Engineer: The target is RNA polymerase subunit sigma-24 from Verrucomicrobiota.

Target sequence: MSNEGEMFPQTRWSQLARLKAGDETEKREVLGTLYQLYRKPVLAFLFRRGFAHEKAEDLVQDFFLHSMQHQLFEKADTERGRFRGLMLSALQHYAANAHRHDQAQQRRPAGGFVAADEVIAEGGNPAILGVDHHTPENAFTLSWARTLLTRVVEALERECKTTGKQAHFDIFKRFMLLPILEGAVAPSQRDLALEFGLTEKEVANRLVTARRAYQRLLREEIAQYAADSDEVDAEIRDLFATLSGPA

Starting binder: SRAARRAARRRRIERRMSRLASRYLSPRAARRFERLLDDLLDTDDDFTVEDADSFFEIYMGLARL

Modelled complex:
Amino acid sequence: MSNEGEMFPQTRWSQLARLKAGDETEKREVLGTLYQLYRKPVLAFLFRRGFAHEKAEDLVQDFFLHSMQHQLFEKADTERGRFRGLMLSALQHYAANAHRHDQAQQRRPAGGFVAADEVIAEGGNPAILGVDHHTPENAFTLSWARTLLTRVVEALERECKTTGKQAHFDIFKRFMLLPILEGAVAPSQRDLALEFGLTEKEVANRLVTARRAYQRLLREEIAQYAADSDEVDAEIRDLFATLSGPA
Amino acid sequence: SRAARRAARRRRIERRMSRLASRYLSPRAARRFERLLDDLLDTDDDFTVEDADSFFEIYMGLARL
């Protein structure tokens, strides 16, 4: 009976380990997932930095290509802080260099983030107008939080579907998602019981199950890019601090 | 008594969640949240402060999508 194998972690719970040690196929899969998680946060950062829309889209692609070429993601290290922080720091440096190149060349944007310019046409910095309270860094973090939670809801739906728990997700959606996202009056648990052919206690139990799965999936999603459980806890605290701030 | 402790716990949950909702949610979202919370409290006598905190965290996150 081997006790040493059972004392080792049986699952890798960081995509960073796959990126560091995997073959080319594994690395490509992880990089694709990182792109899906961070594409929108990077774009949000660049918009708030003042880049025109078409330029910002080009810079997103260039940033990820540059990061791959310099193995930024493979060099992530638990002693250097959290992966999201490393990403943001690299993005700050990248954007500063891109801005200097634009100024030196005096190039006109080919078509861009014109909405910010139009808003400030009457003499102002967007911060002075109060239209946008987010720094580039705050916009990055808020976009990351929204992308993460969207992925968690999608993961909850997939898990419920594949485990024969479609009703659990449907009840969670009717009770929580649709009222929040669409502003509709939520059905009561009694209404849901009648609709689904369940007792009120069975509806309540399905809501408990769905909430627990949501919280577990949130931790699992964050853990894919965290070095250890302390970092997962820290990322969760940052997530909710971000979501508690001004809209 | 056990019934008195359940009632005290419910009142504690209600005060805590009202403060969180008023601090972090718009008035409209806070009213929706409190209606949902009341329904959960009415159907589960064993609903804990931890359950309420979890529910608020999920609600607030979804409200920001």

Analyst: All structures and binding effects here are computed predictions, not laboratory measurements.

Engineer: Binder L62, in the third helix, packs against target M176, L177 and I180. Would binding be better or worse after L62->F?

Analyst: Worse, by prediction. The ring keeps those neighbors and adds target V153, F172 and Y214, but this hydrophobic patch may not accommodate its bulk comfortably. Leucine stays.

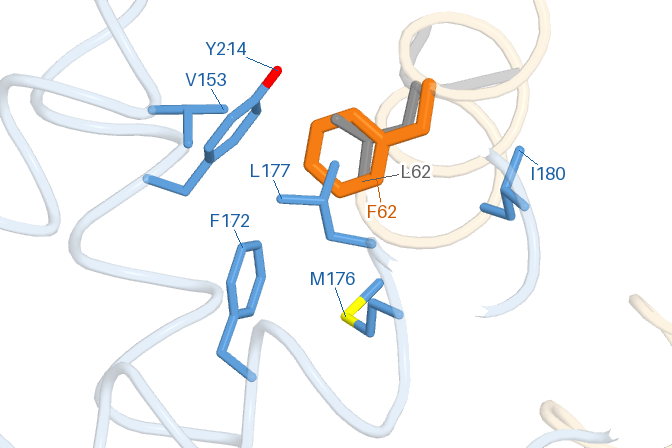
L62->F among target V153, F172, M176, L177, I180 and Y214, with the old side chain gray, the new one orange and target residues blue. Dashes in these pictures mark polar contacts in a single prediction; a bond that most other predictions lack is treated as absent in the text.

Engineer: Does L62->I, against the same patch, improve binding, or is it a liability?

Analyst: It is predicted to improve binding. Isoleucine keeps leucine's contacts and adds target L181, while binder R35 gains a hydrogen bond to the backbone of target A186. The size is unchanged, so shape probably explains the better fit. This design becomes the parent sequence.

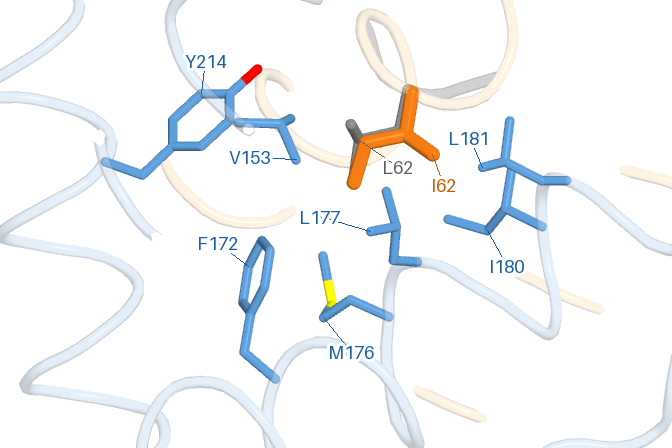
L62->I with target M176, L177, I180 and L181.

Engineer: Binder D39, in the second helix, touches target F175, S188 and Q189 and hydrogen-bonds with Q189. Would D39->T bind any differently from the parent sequence?

Analyst: Yes, far more weakly in the model. Threonine still touches target F175 and Q189, but the S188 contact and the hydrogen bonds disappear, as does binder R35's bond. Aspartate's carboxylate likely anchors this helix to the target backbone, so it stays.

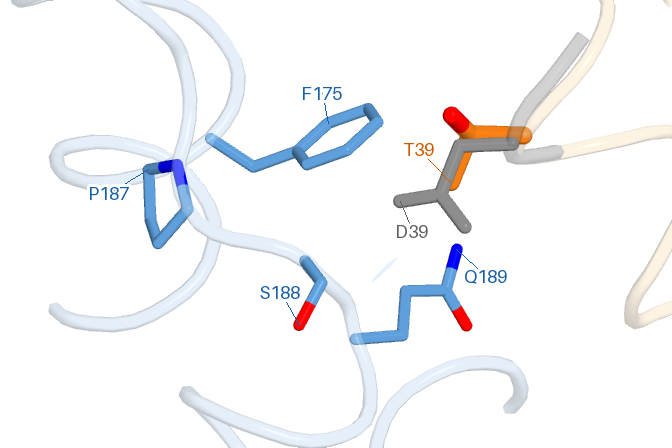
D39->T beside target F175, S188 and Q189.

Engineer: Binder I58, in the third helix, lies against target F172, M176, R211 and Y214. Would I58->V be worth keeping?

Analyst: Not especially; predicted binding barely changes. Valine reaches the same residues plus target Q215, so a slightly smaller hydrophobic group seems sufficient. The parent sequence keeps isoleucine.

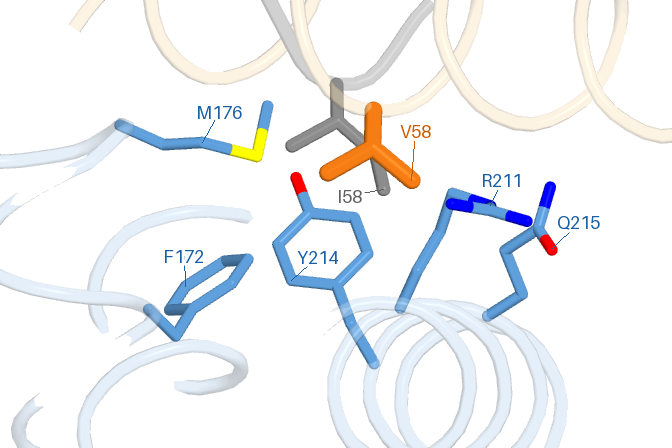
I58->V among target F172, M176, R211, Y214 and Q215.

Engineer: Binder T43, in the second helix, touches and hydrogen-bonds to target Q189. Better or worse after T43->K?

Analyst: Much worse, the prediction says. Lysine forms a salt bridge with target E200 and still touches Q189, but loses the hydrogen bond. A charge pair on a long, flexible side chain may be poor compensation for a short polar contact. The mutation is dropped.

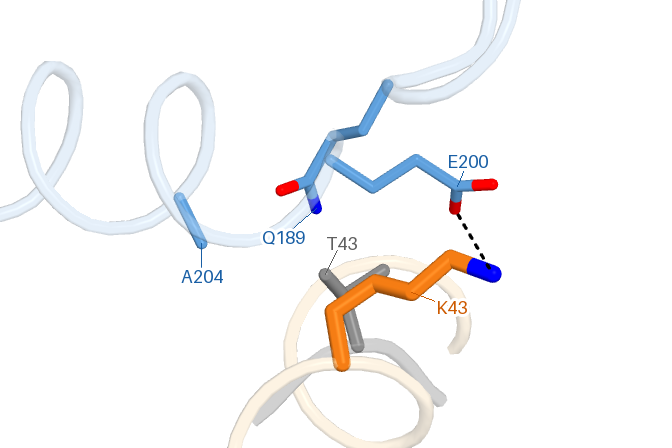
T43->K near target Q189 and E200.

Engineer: Binder E57, in the third helix, rests on target F240. Is E57->Y an improvement or a liability?

Analyst: A severe predicted liability. No reliable bound arrangement emerges, so the contacts cannot explain it. Added bulk or lost negative charge could be responsible. Glutamate stays.

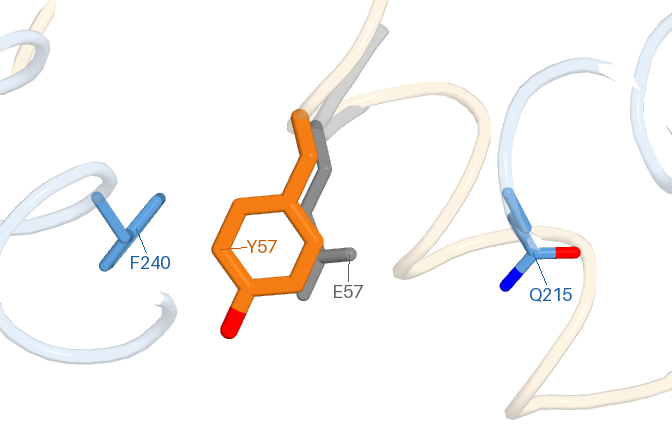
E57->Y with target Q215 and F240.

Engineer: Near the binder's end, R64 touches target L243 and A247 and hydrogen-bonds to the backbone of L243, G245 and P246. It sits close to target R146, which bonds to its backbone. Would R64->S change binding?

Analyst: Yes, it is expected to strengthen it. Serine keeps the backbone bond with target R146 and the L243 contact but gives up the rest. Elsewhere, binder S26 and A29 meet target I128, and binder R35 loses its bond. Relieving the repulsion between neighboring arginines plausibly outweighs the losses. This is the new parent sequence.

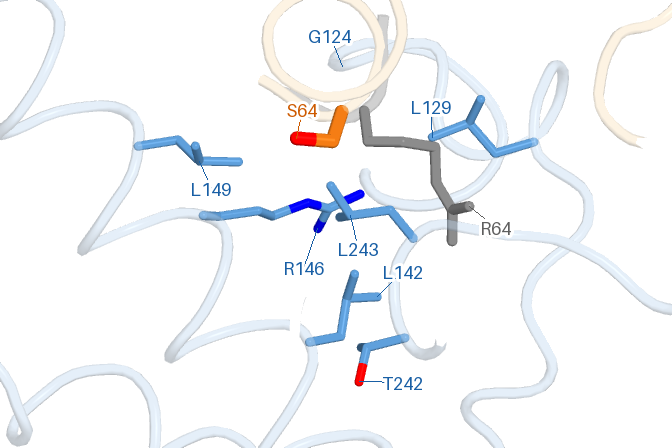
R64->S near target R146, L149 and L243.

Engineer: Binder Y24, in the first helix, packs against target S244. Would Y24->L be worth adopting?

Analyst: No, computed binding declines. Leucine still touches target S244, but binder S26 and A29 lose target I128. Tyrosine may help position the neighboring stretch of binder, and it stays.

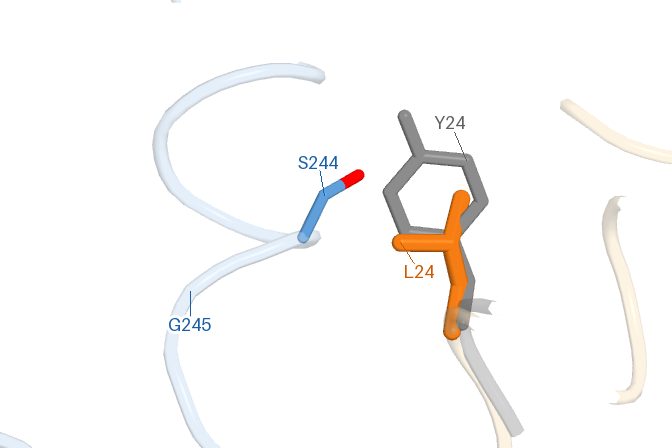
Y24->L beside target S244 and G245.

Engineer: The next design combines R32->L, T43->H, D44->Q and E57->D. Binder R32, in the second helix, touches target G183; T43 bonds to target Q189; D44, in a loop, grazes target V208; and E57 rests on target F240. Better or worse?

Analyst: Better, as modelled. Binder L32 settles on target P179 and I180, while binder H43 touches target Q189 and hydrogen-bonds to E200. Binder Q44 only brushes target V208 and R211, and binder D57 keeps target F240. The hydrophobic packing and the new bond could both help, but no single mutation can be credited. All four enter the parent sequence.

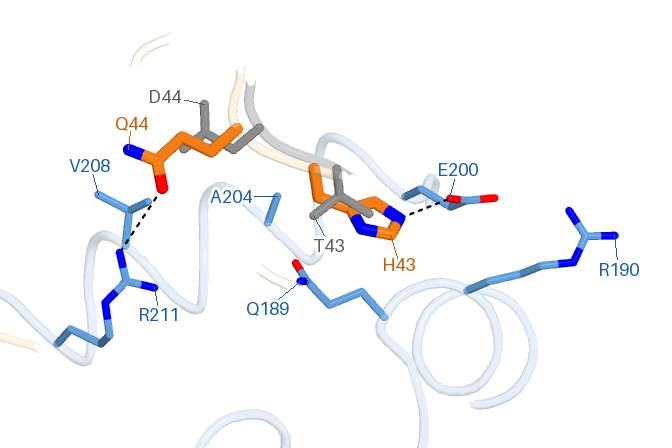
T43->H and D44->Q with target Q189, E200, V208 and R211.

Engineer: The binder's last residue, L65, packs against target R146, L149 and T150. Does L65->P help or hurt?

Analyst: It hurts predicted binding badly. Proline makes a backbone hydrogen bond with target R146 but loses all that packing. Its short, rigid ring probably cannot cover the surface leucine does. It is rejected.

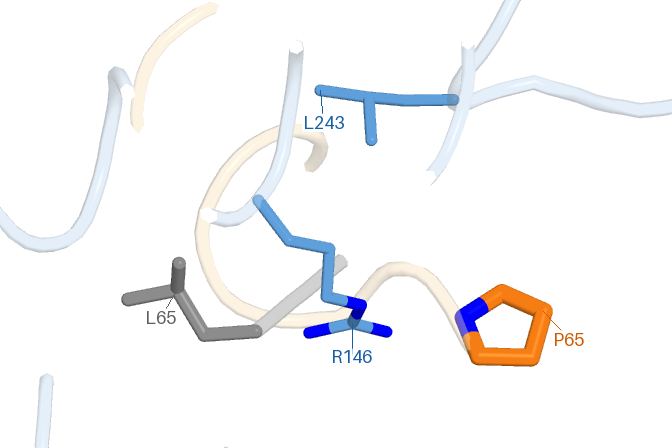
L65->P near target R146 and L243, with the old binder laid onto the new pose.

Engineer: Now take Y24->H, L40->H, Q44->Y and I58->W together. Binder Y24 touches target S244; L40, in the second helix, lies on target F175; Q44 skims target V208 and R211; and I58 sits among target F172, M176, R211, Y214 and Q215. Would binding differ?

Analyst: Yes, it is predicted to weaken. Binder H24 bonds to target S244's backbone, binder H40 trades target F175 for L207, and binder Y44 packs on target V208. Binder W58 exchanges target Q215 for A210, and binder D51 gains a salt bridge to target R211. However, binder D39 loses target S188 and some of its bonding to Q189. Disturbing that anchor may be the cost, though which mutation is responsible is unclear. None is kept.

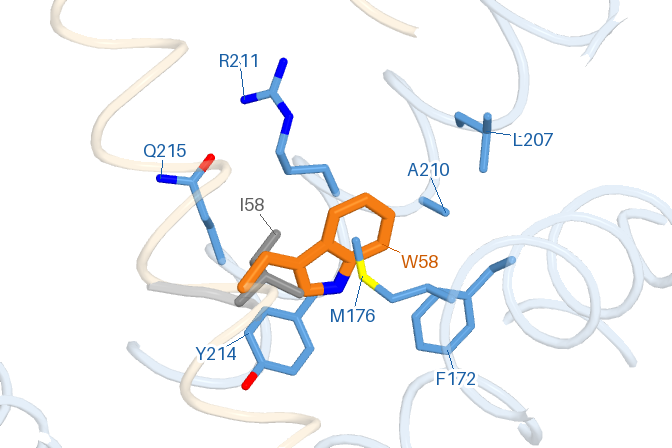
I58->W among target F172, M176, A210, R211 and Y214.

Engineer: Binder Y59, in the third helix, touches target I180. Would Y59->F be worth having?

Analyst: Not particularly; expected binding is about the same. Phenylalanine keeps the contact, suggesting that the hydroxyl adds little. Tyrosine remains.

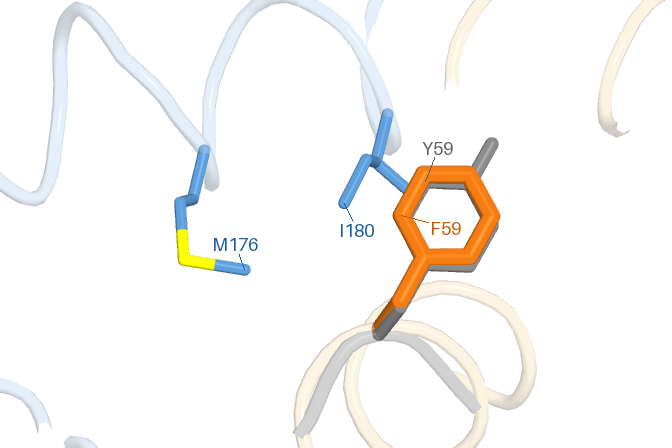
Y59->F beside target M176 and I180.

Engineer: Binder S54, also in the third helix, hydrogen-bonds to target Q215 through its backbone and side chain. Better or worse after S54->D?

Analyst: Neither, it should be similar by prediction. Aspartate preserves the bonding and packs against target Q215, apparently doing serine's job with no benefit from its charge. Serine stays.

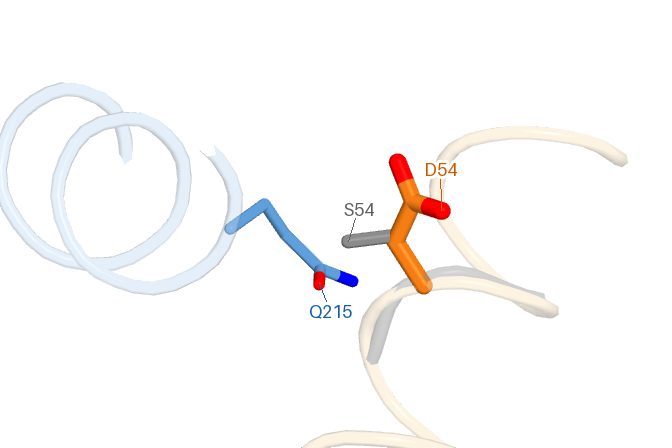
S54->D beside target Q215.

Engineer: Back at binder L65, against target R146, L149 and T150, is L65->F a gain or a liability?

Analyst: A liability in the model, though milder than proline. The ring keeps target L149 and T150 and reaches V153 and L181, but leaves R146. Leucine's size and shape seem to suit this site better than either replacement, so it remains.

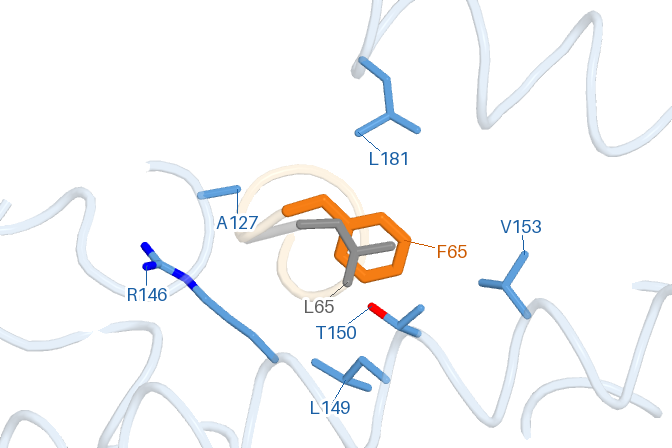
L65->F with target R146, L149, T150, V153 and L181.

Engineer: Would S54->N, where the binder's serine bonds to target Q215, make any difference?

Analyst: No, essentially none is predicted. Asparagine keeps the backbone bond and packs against target Q215 without the side-chain bond, which therefore looks dispensable. The parent sequence is unchanged.

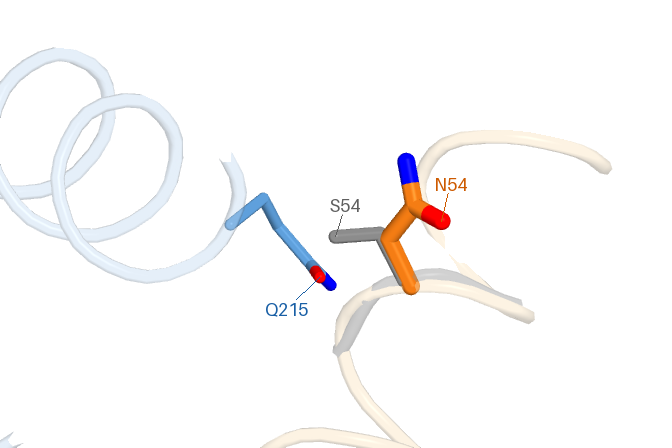
S54->N beside target Q215.

Engineer: Binder F55, in the third helix, packs against target M176. Would F55->I be worth keeping?

Analyst: Not especially; computed binding hardly moves. Isoleucine touches target R211 instead. Binder L32 shifts from target P179 and I180 to G183 and A184, and binder R28 bonds to target G183's backbone. These exchanges may balance out. Phenylalanine stays.

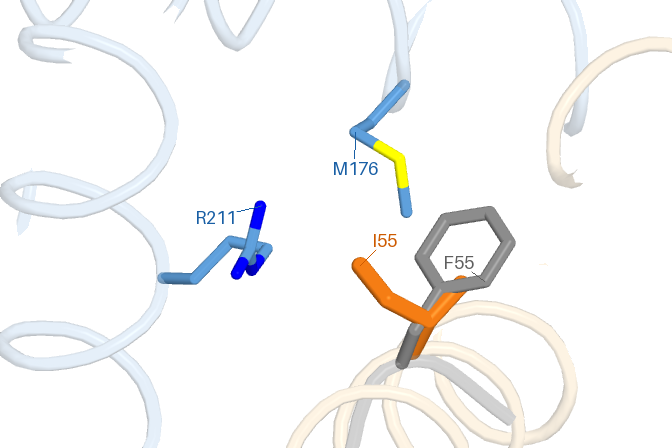
F55->I near target M176 and R211.

Engineer: Binder F47, in a loop, only grazes target R211. Better or worse after F47->L?

Analyst: Neither, according to the prediction. Leucine makes no lasting target contact, and there was probably little to lose. It is not adopted.

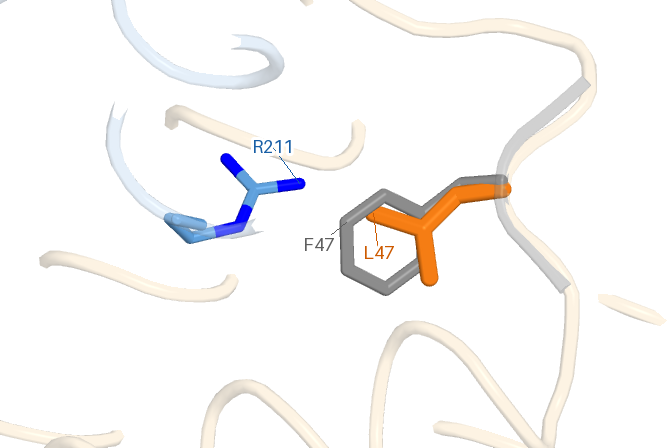
F47->L near target R211.

Engineer: Consider L32->Q, L36->A, D39->E and A63->P together. In the binder's second helix, L32 covers target P179 and I180, L36 lies on target F175, and D39 touches target F175 and S188 and bonds to Q189. In the third helix, A63 brushes target I180. Improvement or liability?

Analyst: A large predicted liability, with no trustworthy bound structure to inspect. The mutations remove hydrophobic side chains, lengthen the aspartate anchor and put proline in a helix. Any of these could contribute, and all are discarded.

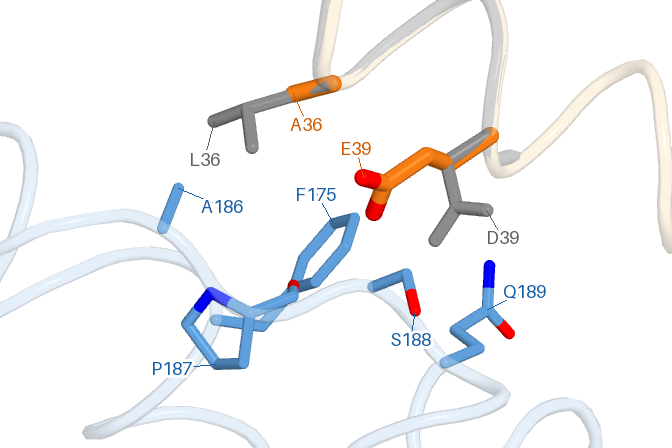
D39->E and L36->A near target F175, S188 and Q189, with the variant laid onto the earlier design's pose.

Engineer: Which design is best overall?

Analyst: The one carrying R32->L, T43->H, D44->Q, E57->D, L62->I and R64->S. It is predicted to bind far better than the starting binder, with a confidently modelled interface.

Final binder: SRAARRAARRRRIERRMSRLASRYLSPRAARLFERLLDDLLDHQDDFTVEDADSFFDIYMGIASL

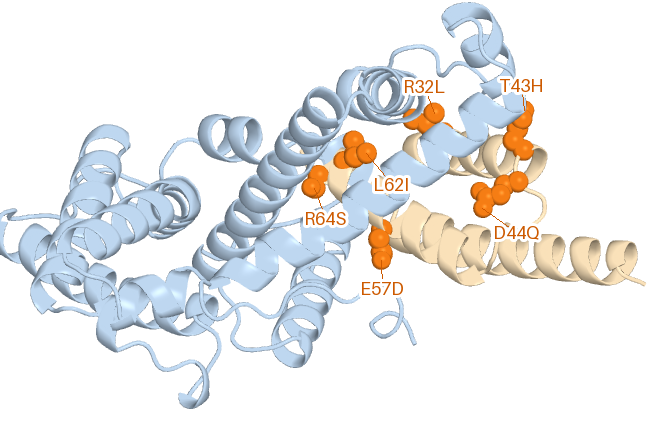
The final complex, with the target pale blue, the binder pale orange and side chains that differ from the start as orange spheres.

Engineer: What does this target want from a binder?

Analyst: The predictions favor medium-sized aliphatic side chains on its hydrophobic surface: isoleucine at binder 62 against target F172, M176, L177, I180 and L181, isoleucine or valine at binder 58, and leucine at binder 65 against target R146, L149 and T150. Binder L32, L36 and L40 extend that cover over target F175, P179 and I180, though none is tested alone.

They also favor aspartate at binder 39 to bond with target Q189, tyrosine at binder 24 by target S244, and a small neutral residue at binder 64 beside target R146. Histidine at binder 43 and aspartate at binder 57 have support only as part of a group. Binder positions 47, 54, 55 and 59 tolerate the replacements tried.

Within the binder, they argue against phenylalanine at 62 or 65, proline at 65, threonine at 39, leucine at 24, lysine at 43, tyrosine at 57 and arginine at 64. Extra contacts or a new salt bridge do not by themselves mean better predicted binding.